A nanobody on an IPT/TIG domain: reading the interface one mutation at a time

The chemical problem here is a mixed surface. Part of the site is a strand face where greasy side chains sit among polar ones, and beside it runs a loop that puts a methionine next to threonines and an acidic residue. A binder has to bury the greasy parts without stranding the polar and charged groups around them. The target is an IPT/TIG domain-containing protein from an unclassified Acidobacteriota, and the binder is a nanobody. Everything I describe, structures and outcomes alike, is computed by models; nothing has been measured.

Target sequence: MITLQNKPQIQVSTSRVKSGDLVFVMGTGFTPDRTAMSHLRRPDGSEYNPLRLRTNGRGEFSHKIDTTMLDTGAFEVWVEDEASKVLSNRTQFTVE
Starting nanobody: QVQLVESGGGLVQPGGSLRLSCAASRSISSFAAYGWYRQAPGKERESVASHTRSRGTNYADSVKGRFTISRDNAKNTVYLQMNSLKPEDTAVYYCTTRENFNWEPSWGQGTQVTVSS

Numbering is sequential along each chain, not an antibody scheme. In the starting model, the binder's Trp103, in CDR3, covers the strand face around the target's Leu40, Leu51 and Ile65. The binder's Ala33, Tyr37, Thr52 and Thr96 gather around the target's Met69, and its Ser54, in CDR2, hydrogen-bonds to the target's Asp71.

We begin late in CDR3 with p.Pro105Lys. The binder's Pro105 rests against the target's Asp66, next to a binder glutamate, Glu104, that sits uncomfortably close to the same acid. In the event of p.Pro105Lys, predicted affinity for the target will probably decrease, and by a lot. Lys105 does form a salt bridge with Asp66, but Asn100 loses its side-chain hydrogen bond to the target's Arg42 and Trp107 loses Thr68. The new charge pair probably doesn't repay what proline provided. Pro105 stays.

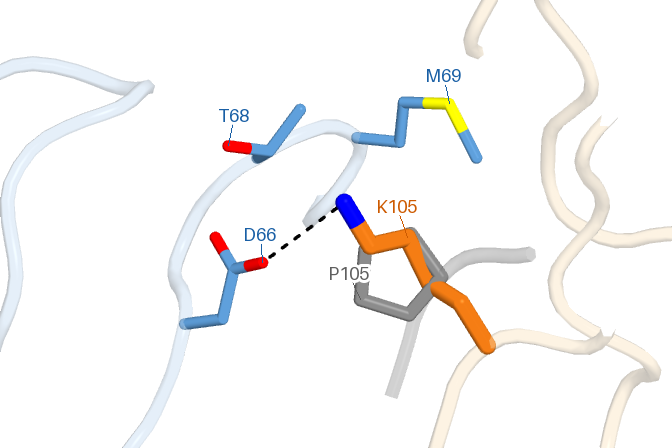
Close-up of p.Pro105Lys, old side chain gray and new one orange, with the target's Asp66, Thr68 and Met69 in blue. Only one of the repeated predictions is pictured each time, with dashes for its possible hydrogen bonds; the text follows the consensus of the predictions, so the two can differ.

Next, CDR1 and p.Gly35Phe. Gly35 has no side chain, and only grazes the target's Met69. Checked p.Gly35Phe in silico; it looks like a large binder downgrade. The model no longer settles on a reliable complex, so there are no new contacts to interpret. A plausible reading is that a large ring doesn't fit where glycine was. Gly35 is kept.

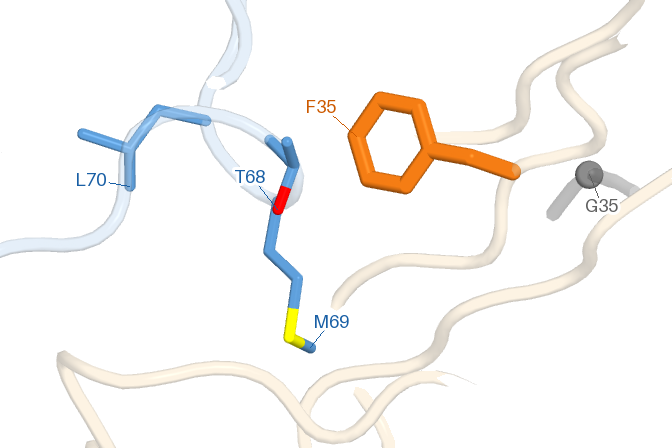
Close-up of p.Gly35Phe near the target's Thr68, Met69 and Leu70.

The same position now takes a long, charged side chain, p.Gly35Arg, again replacing that light brush with Met69. In terms of binding, p.Gly35Arg is predicted to be a large step backward from the best design so far. Again no trustworthy pose emerges. Since Phe and Arg differ in charge but are both big, size is the likelier problem. Glycine remains.

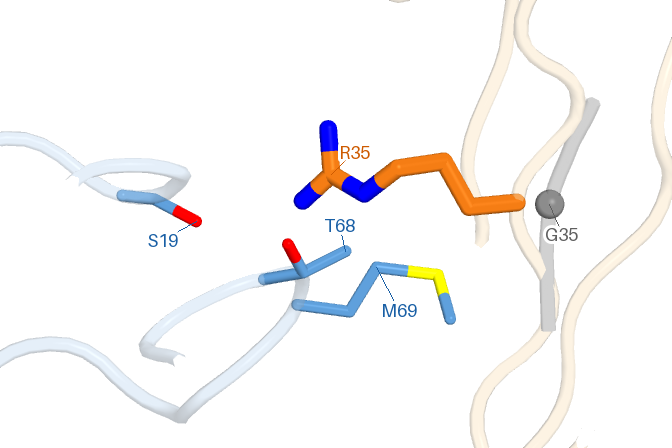
Close-up of p.Gly35Arg, laid onto the earlier design's pose, with the target's Ser19, Thr68 and Met69.

In CDR2, p.Thr52Ile swaps a small polar side chain for a greasy one. Thr52 lies against the target's Met69. In the event of p.Thr52Ile, predicted affinity for the target will probably stay put. Ile52 still meets Met69, while neighboring Ser54 gives up its backbone hydrogen bond and its packing contact with the target's Asp71. Perhaps a greasier partner for methionine offsets that loss. With no gain predicted, Thr52 stays.

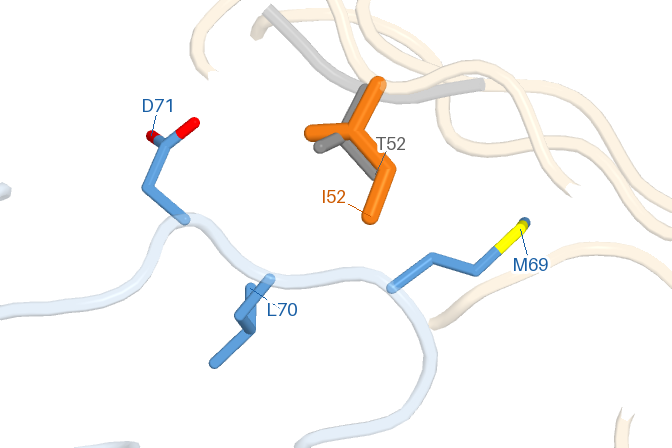
Close-up of p.Thr52Ile with the target's Met69, Leu70 and Asp71.

Now the big aromatic, p.Trp103Leu. Trp103 spans the target's Ser38, His39, Leu40, Tyr48, Leu51, His63 and Ile65, and its side chain hydrogen-bonds to the backbone of Asn49. Checked p.Trp103Leu in silico; it looks like a binder downgrade. Leu103 reaches only Leu40, Tyr48 and Leu51, and the hydrogen bond is gone. Leucine is greasy enough but probably too small, and it has no polar group to offer Asn49. Trp103 stays.

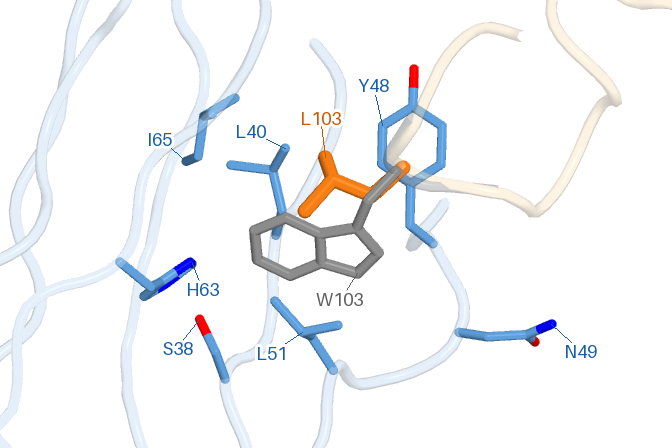
Close-up of p.Trp103Leu over the target's Ser38, Leu40, Tyr48, Asn49, Leu51, His63 and Ile65.

Back to the proline, this time trimmed: p.Pro105Ala. The old residue still rests on the target's Asp66. In terms of binding, p.Pro105Ala is predicted to be a step backward from the best design so far. Ala105 leaves Asp66 and just brushes Thr68. The strained approach of Glu104 to Asp66 also disappears, which ought to help, so the likelier cost is the lost proline surface. Pro105 is retained.

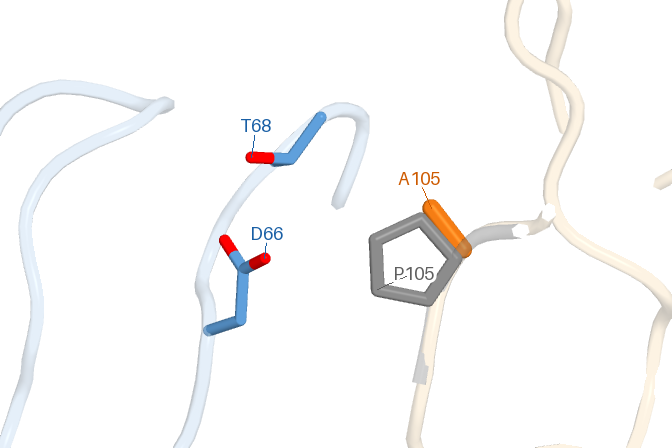
Close-up of p.Pro105Ala with the target's Asp66 and Thr68.

At the start of CDR3 comes p.Thr96Asn. Thr96 is one of the small residues around the target's Met69. In the event of p.Thr96Asn, predicted affinity for the target will probably decrease, and sharply. Asn96 still touches Met69, so the contact list doesn't explain the size of the drop. One possibility is that a larger, more polar amide suits methionine poorly. Threonine stays.

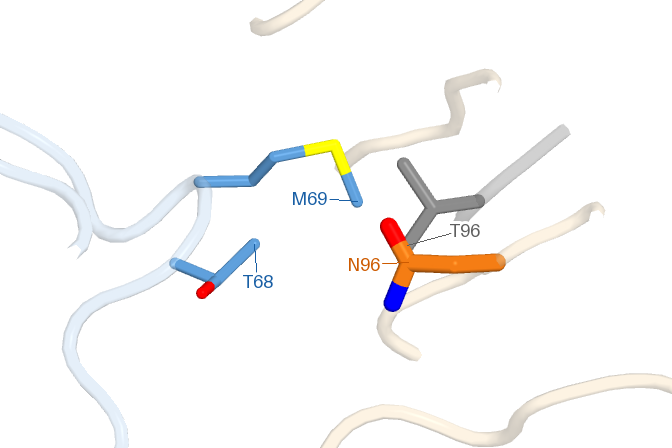
Close-up of p.Thr96Asn beside the target's Thr68 and Met69.

In CDR2, p.Arg55Tyr trades a positive charge for an aromatic ring. Arg55 lies along the target's Thr72. Checked p.Arg55Tyr in silico; it looks like a binder downgrade. Tyr55 touches both Asp71 and Thr72, yet Ser54 loses its backbone hydrogen bond to Asp71. Losing a positive charge close to an acidic residue may also hurt. Arg55 remains.

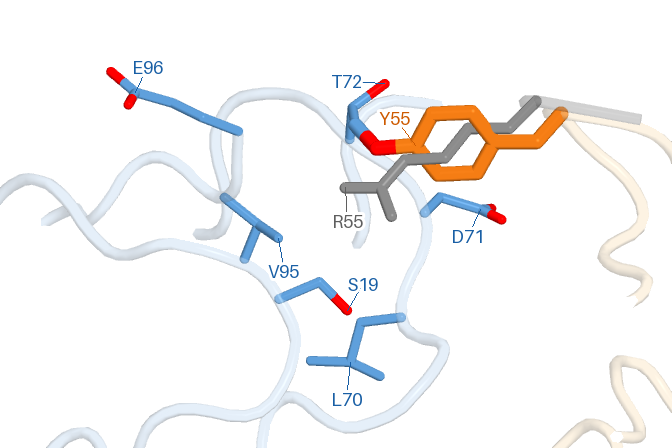
Close-up of p.Arg55Tyr with the target's Ser19, Leu70, Asp71, Thr72, Val95 and Glu96.

Near the CDR3 tip sits p.Asn102Tyr. Asn102 makes only glancing contact with the target's Tyr48 and Asn49. In terms of binding, p.Asn102Tyr is predicted to be an improvement over the best design so far. Tyr102 itself still only skims Tyr48, but the neighboring Phe101 now rests against Asn49. A larger, less polar side chain may simply suit this edge better. This mutant becomes the best design so far, and Tyr102 is carried forward.

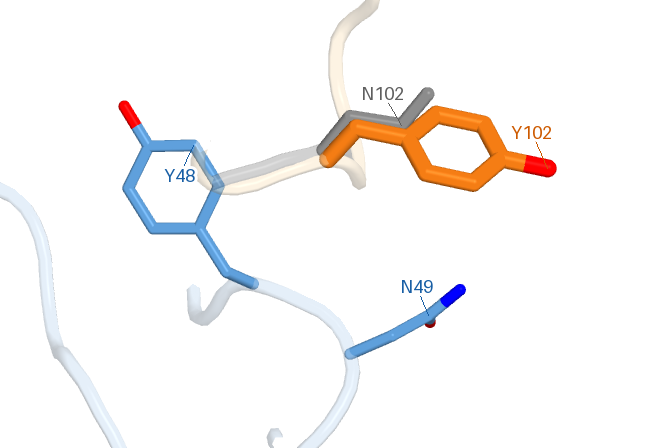
Close-up of p.Asn102Tyr with the target's Tyr48 and Asn49.

With Tyr102 in place, we return to the methionine contact with p.Thr96Phe. In the event of p.Thr96Phe, predicted affinity for the target will probably decrease, again by a lot. Phe96 touches both Thr68 and Met69, one more residue than Thr96 did, but the binder's Arg98 loses its own contact with Met69. The ring is probably too bulky for this spot. Thr96 stays.

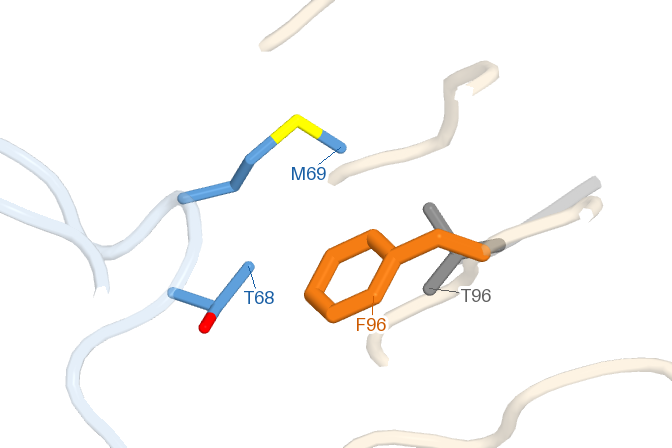
Close-up of p.Thr96Phe with the target's Thr68 and Met69.

Is the ring at 102 needed? The mutant p.Tyr102Leu asks, starting from a tyrosine that skims the target's Tyr48. Checked p.Tyr102Leu in silico; it looks like a wash. Leu102 brushes Tyr48 and Asn49. That suggests greasy bulk may matter more here than aromaticity. Tyr102 is kept.

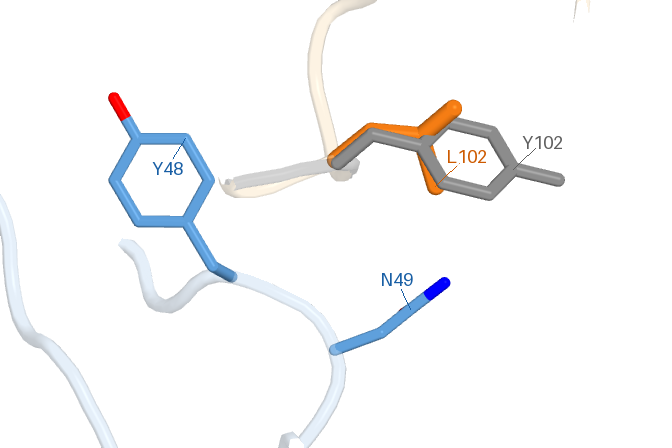
Close-up of p.Tyr102Leu with the target's Tyr48 and Asn49.

Now a long side chain with a charge, p.Tyr102Lys, at the same light contact with Tyr48. In terms of binding, p.Tyr102Lys is predicted to be a step backward from the best design so far. Lys102 still grazes Tyr48, but Phe101 loses its hold on Asn49. The added charge finds no acidic partner in the model, which may be the cost. Tyr102 stays.

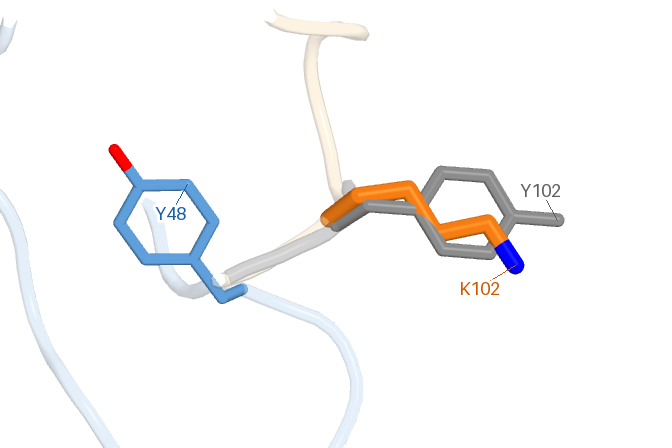
Close-up of p.Tyr102Lys with the target's Tyr48.

At Thr52, against Met69, we try a large aromatic: p.Thr52Tyr. In the event of p.Thr52Tyr, predicted affinity for the target will probably decrease, and strongly. Tyr52 keeps Met69, but Ser54 loses its backbone hydrogen bond to Asp71, its packing there, and its side-chain hydrogen bond to the backbone of Thr72. Isoleucine was tolerated at this position, so tyrosine's extra size is the likely trouble. Thr52 stays.

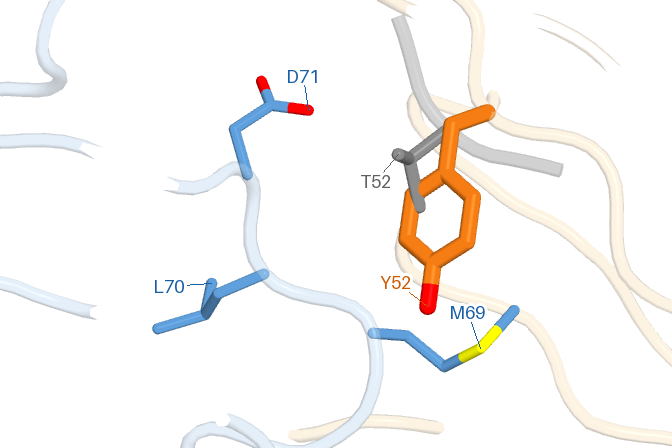
Close-up of p.Thr52Tyr with the target's Met69, Leu70 and Asp71.

One residue along, p.Arg53Lys keeps the charge and changes its carrier. Arg53 forms a salt bridge with the target's Asp44. Checked p.Arg53Lys in silico; it looks like a wash. Lys53 only grazes Asp44 and Asp71, so the salt bridge is lost at little predicted cost. Keeping a positive charge near two acids may be enough. Arg53 stays.

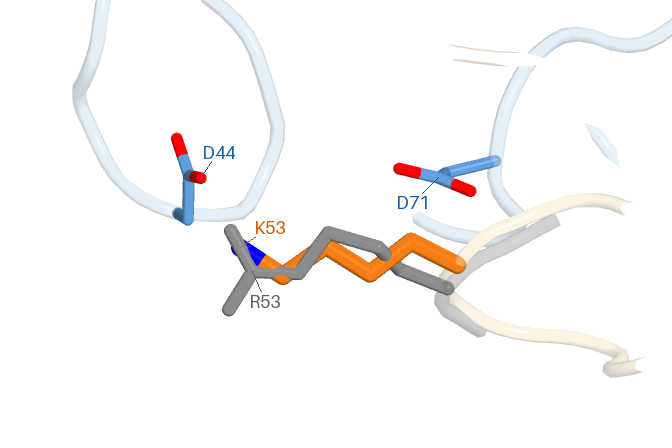
Close-up of p.Arg53Lys with the target's Asp44 and Asp71.

We can now repeat p.Pro105Lys in the Tyr102 background, where Pro105 still lies against Asp66. In terms of binding, p.Pro105Lys is predicted to be a large step backward from the best design so far. Lys105 gains the salt bridge with Asp66 and touches Thr68, but the binder's Arg53 ends up near the target's Arg42, like charge facing like. As before, the salt bridge probably doesn't make up for losing proline. Pro105 stays.

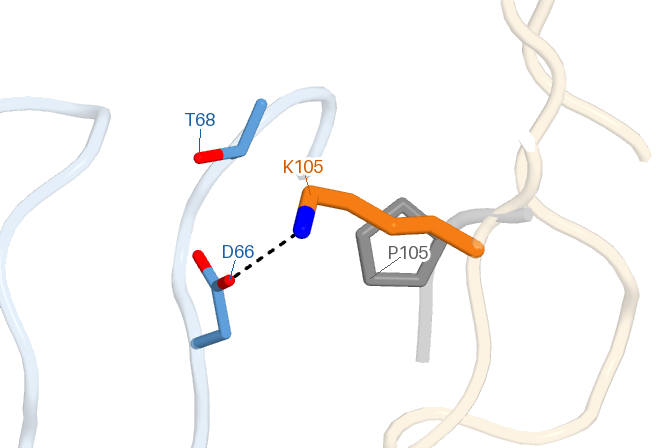
Close-up of p.Pro105Lys in the Tyr102 background, with the target's Asp66 and Thr68.

At the CDR3 tip, p.Phe101Glu replaces a greasy ring with an acid. Phe101 pairs backbone to backbone with the target's Asn49 and also rests on it. In the event of p.Phe101Glu, predicted affinity for the target will probably increase. Glu101 keeps both contacts, so they don't explain the gain. An acidic side chain may suit this polar edge, where the target's Arg42 is also found, though no direct contact with Arg42 is modelled. Glu101 is carried forward in the new best design so far.

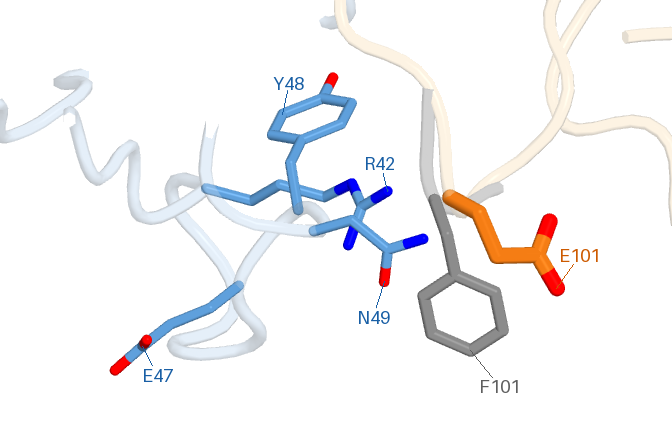
Close-up of p.Phe101Glu with the target's Arg42, Glu47, Tyr48 and Asn49.

From there, p.Glu101Trp puts a large ring back at the tip, in place of the glutamate resting on Asn49. Checked p.Glu101Trp in silico; it looks like a binder downgrade. The backbone pairing with Asn49 survives, but the packing against it is gone. A big greasy side chain probably fits this polar edge less well. Glu101 stays.

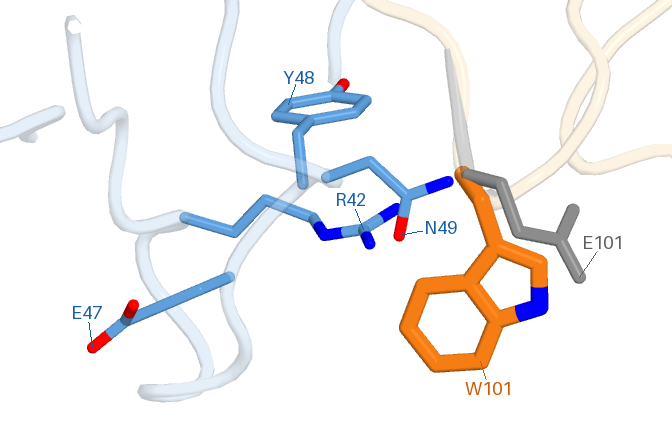
Close-up of p.Glu101Trp with the target's Arg42, Glu47, Tyr48 and Asn49.

Another look at Thr96 and its methionine partner: p.Thr96Met, flexible and greasy. In terms of binding, p.Thr96Met is predicted to be a step backward from the best design so far. Met96 reaches Thr68 as well as Met69, while Arg98 loses Met69. As with Phe96, extra bulk is the likely fault. Thr96 stays.

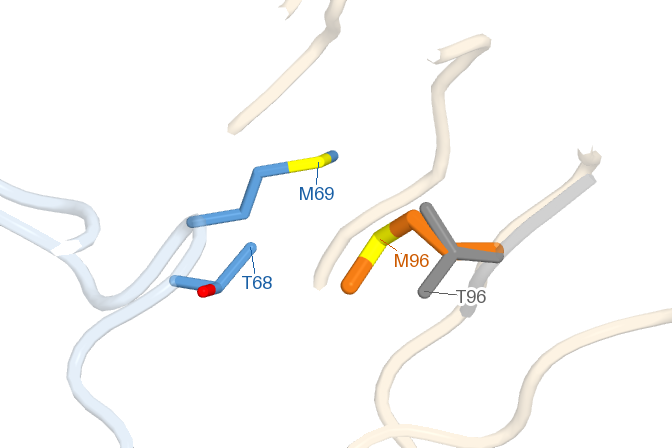
Close-up of p.Thr96Met with the target's Thr68 and Met69.

Finally, p.Arg55Gln removes the charge but keeps a polar side chain. In this background Arg55 touches Thr72, and its side chain hydrogen-bonds to the backbone of the target's Glu96. In the event of p.Arg55Gln, predicted affinity for the target will probably decrease. Gln55 keeps Thr72 but not the hydrogen bond. The shorter, neutral side chain probably can't replace arginine here. Arg55 stays.

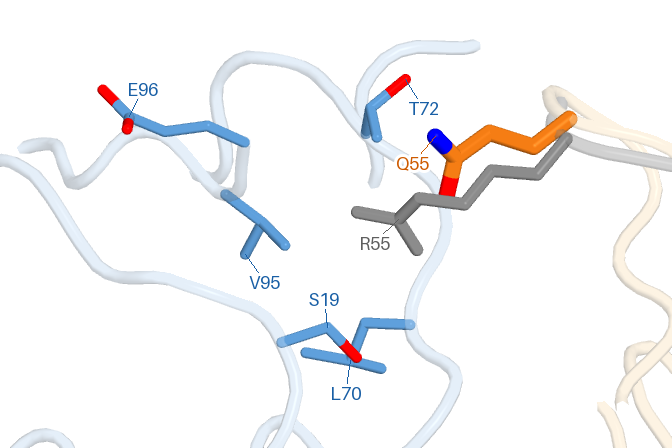
Close-up of p.Arg55Gln with the target's Ser19, Leu70, Thr72, Val95 and Glu96.

The overall best is therefore the starting nanobody with p.Phe101Glu/p.Asn102Tyr, predicted to be far better than the start.

Final nanobody: QVQLVESGGGLVQPGGSLRLSCAASRSISSFAAYGWYRQAPGKERESVASHTRSRGTNYADSVKGRFTISRDNAKNTVYLQMNSLKPEDTAVYYCTTRENEYWEPSWGQGTQVTVSS

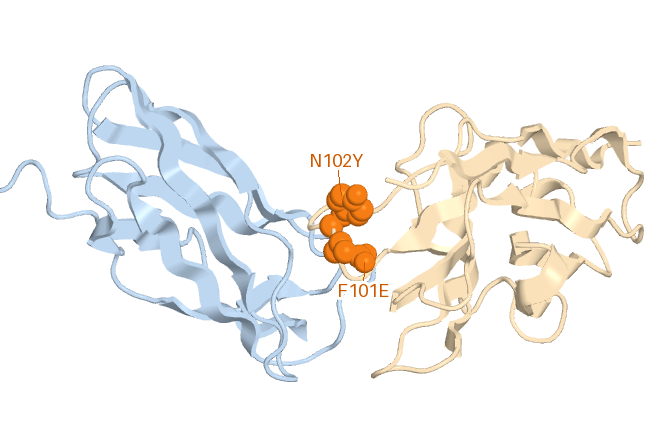
The whole final complex, target pale blue and binder pale orange, with the side chains that differ from the start shown as orange spheres.

So what does this target want from a binder? On the strand face, the predictions favor a large aromatic that can also hydrogen-bond: Trp103, which leucine doesn't replace. Around the target's Met69 they favor restraint. Thr96 should stay small, since Asn, Met and Phe all score worse. Thr52 tolerates isoleucine but not tyrosine, and Gly35 should not take a large side chain.

Beside the target's Thr72 and Glu96, keep arginine at 55, because neither Tyr nor Gln matches it. At 53, lysine serves about as well as arginine. Ser54 holds Asp71 and Thr72 in the final model, but it was never mutated, so its importance is only inferred. Against Asp66, keep Pro105: alanine falls short, and lysine does badly in both backgrounds despite its salt bridge.

At the CDR3 tip, the predictions favor glutamate at 101 over Phe or Trp, and a bulky, uncharged side chain at 102, Tyr or Leu, over lysine. Why glutamate helps remains the least explained point. The broader lesson is that a new contact, even a salt bridge, is no guarantee of a better predicted binder; what the mutation takes away matters just as much.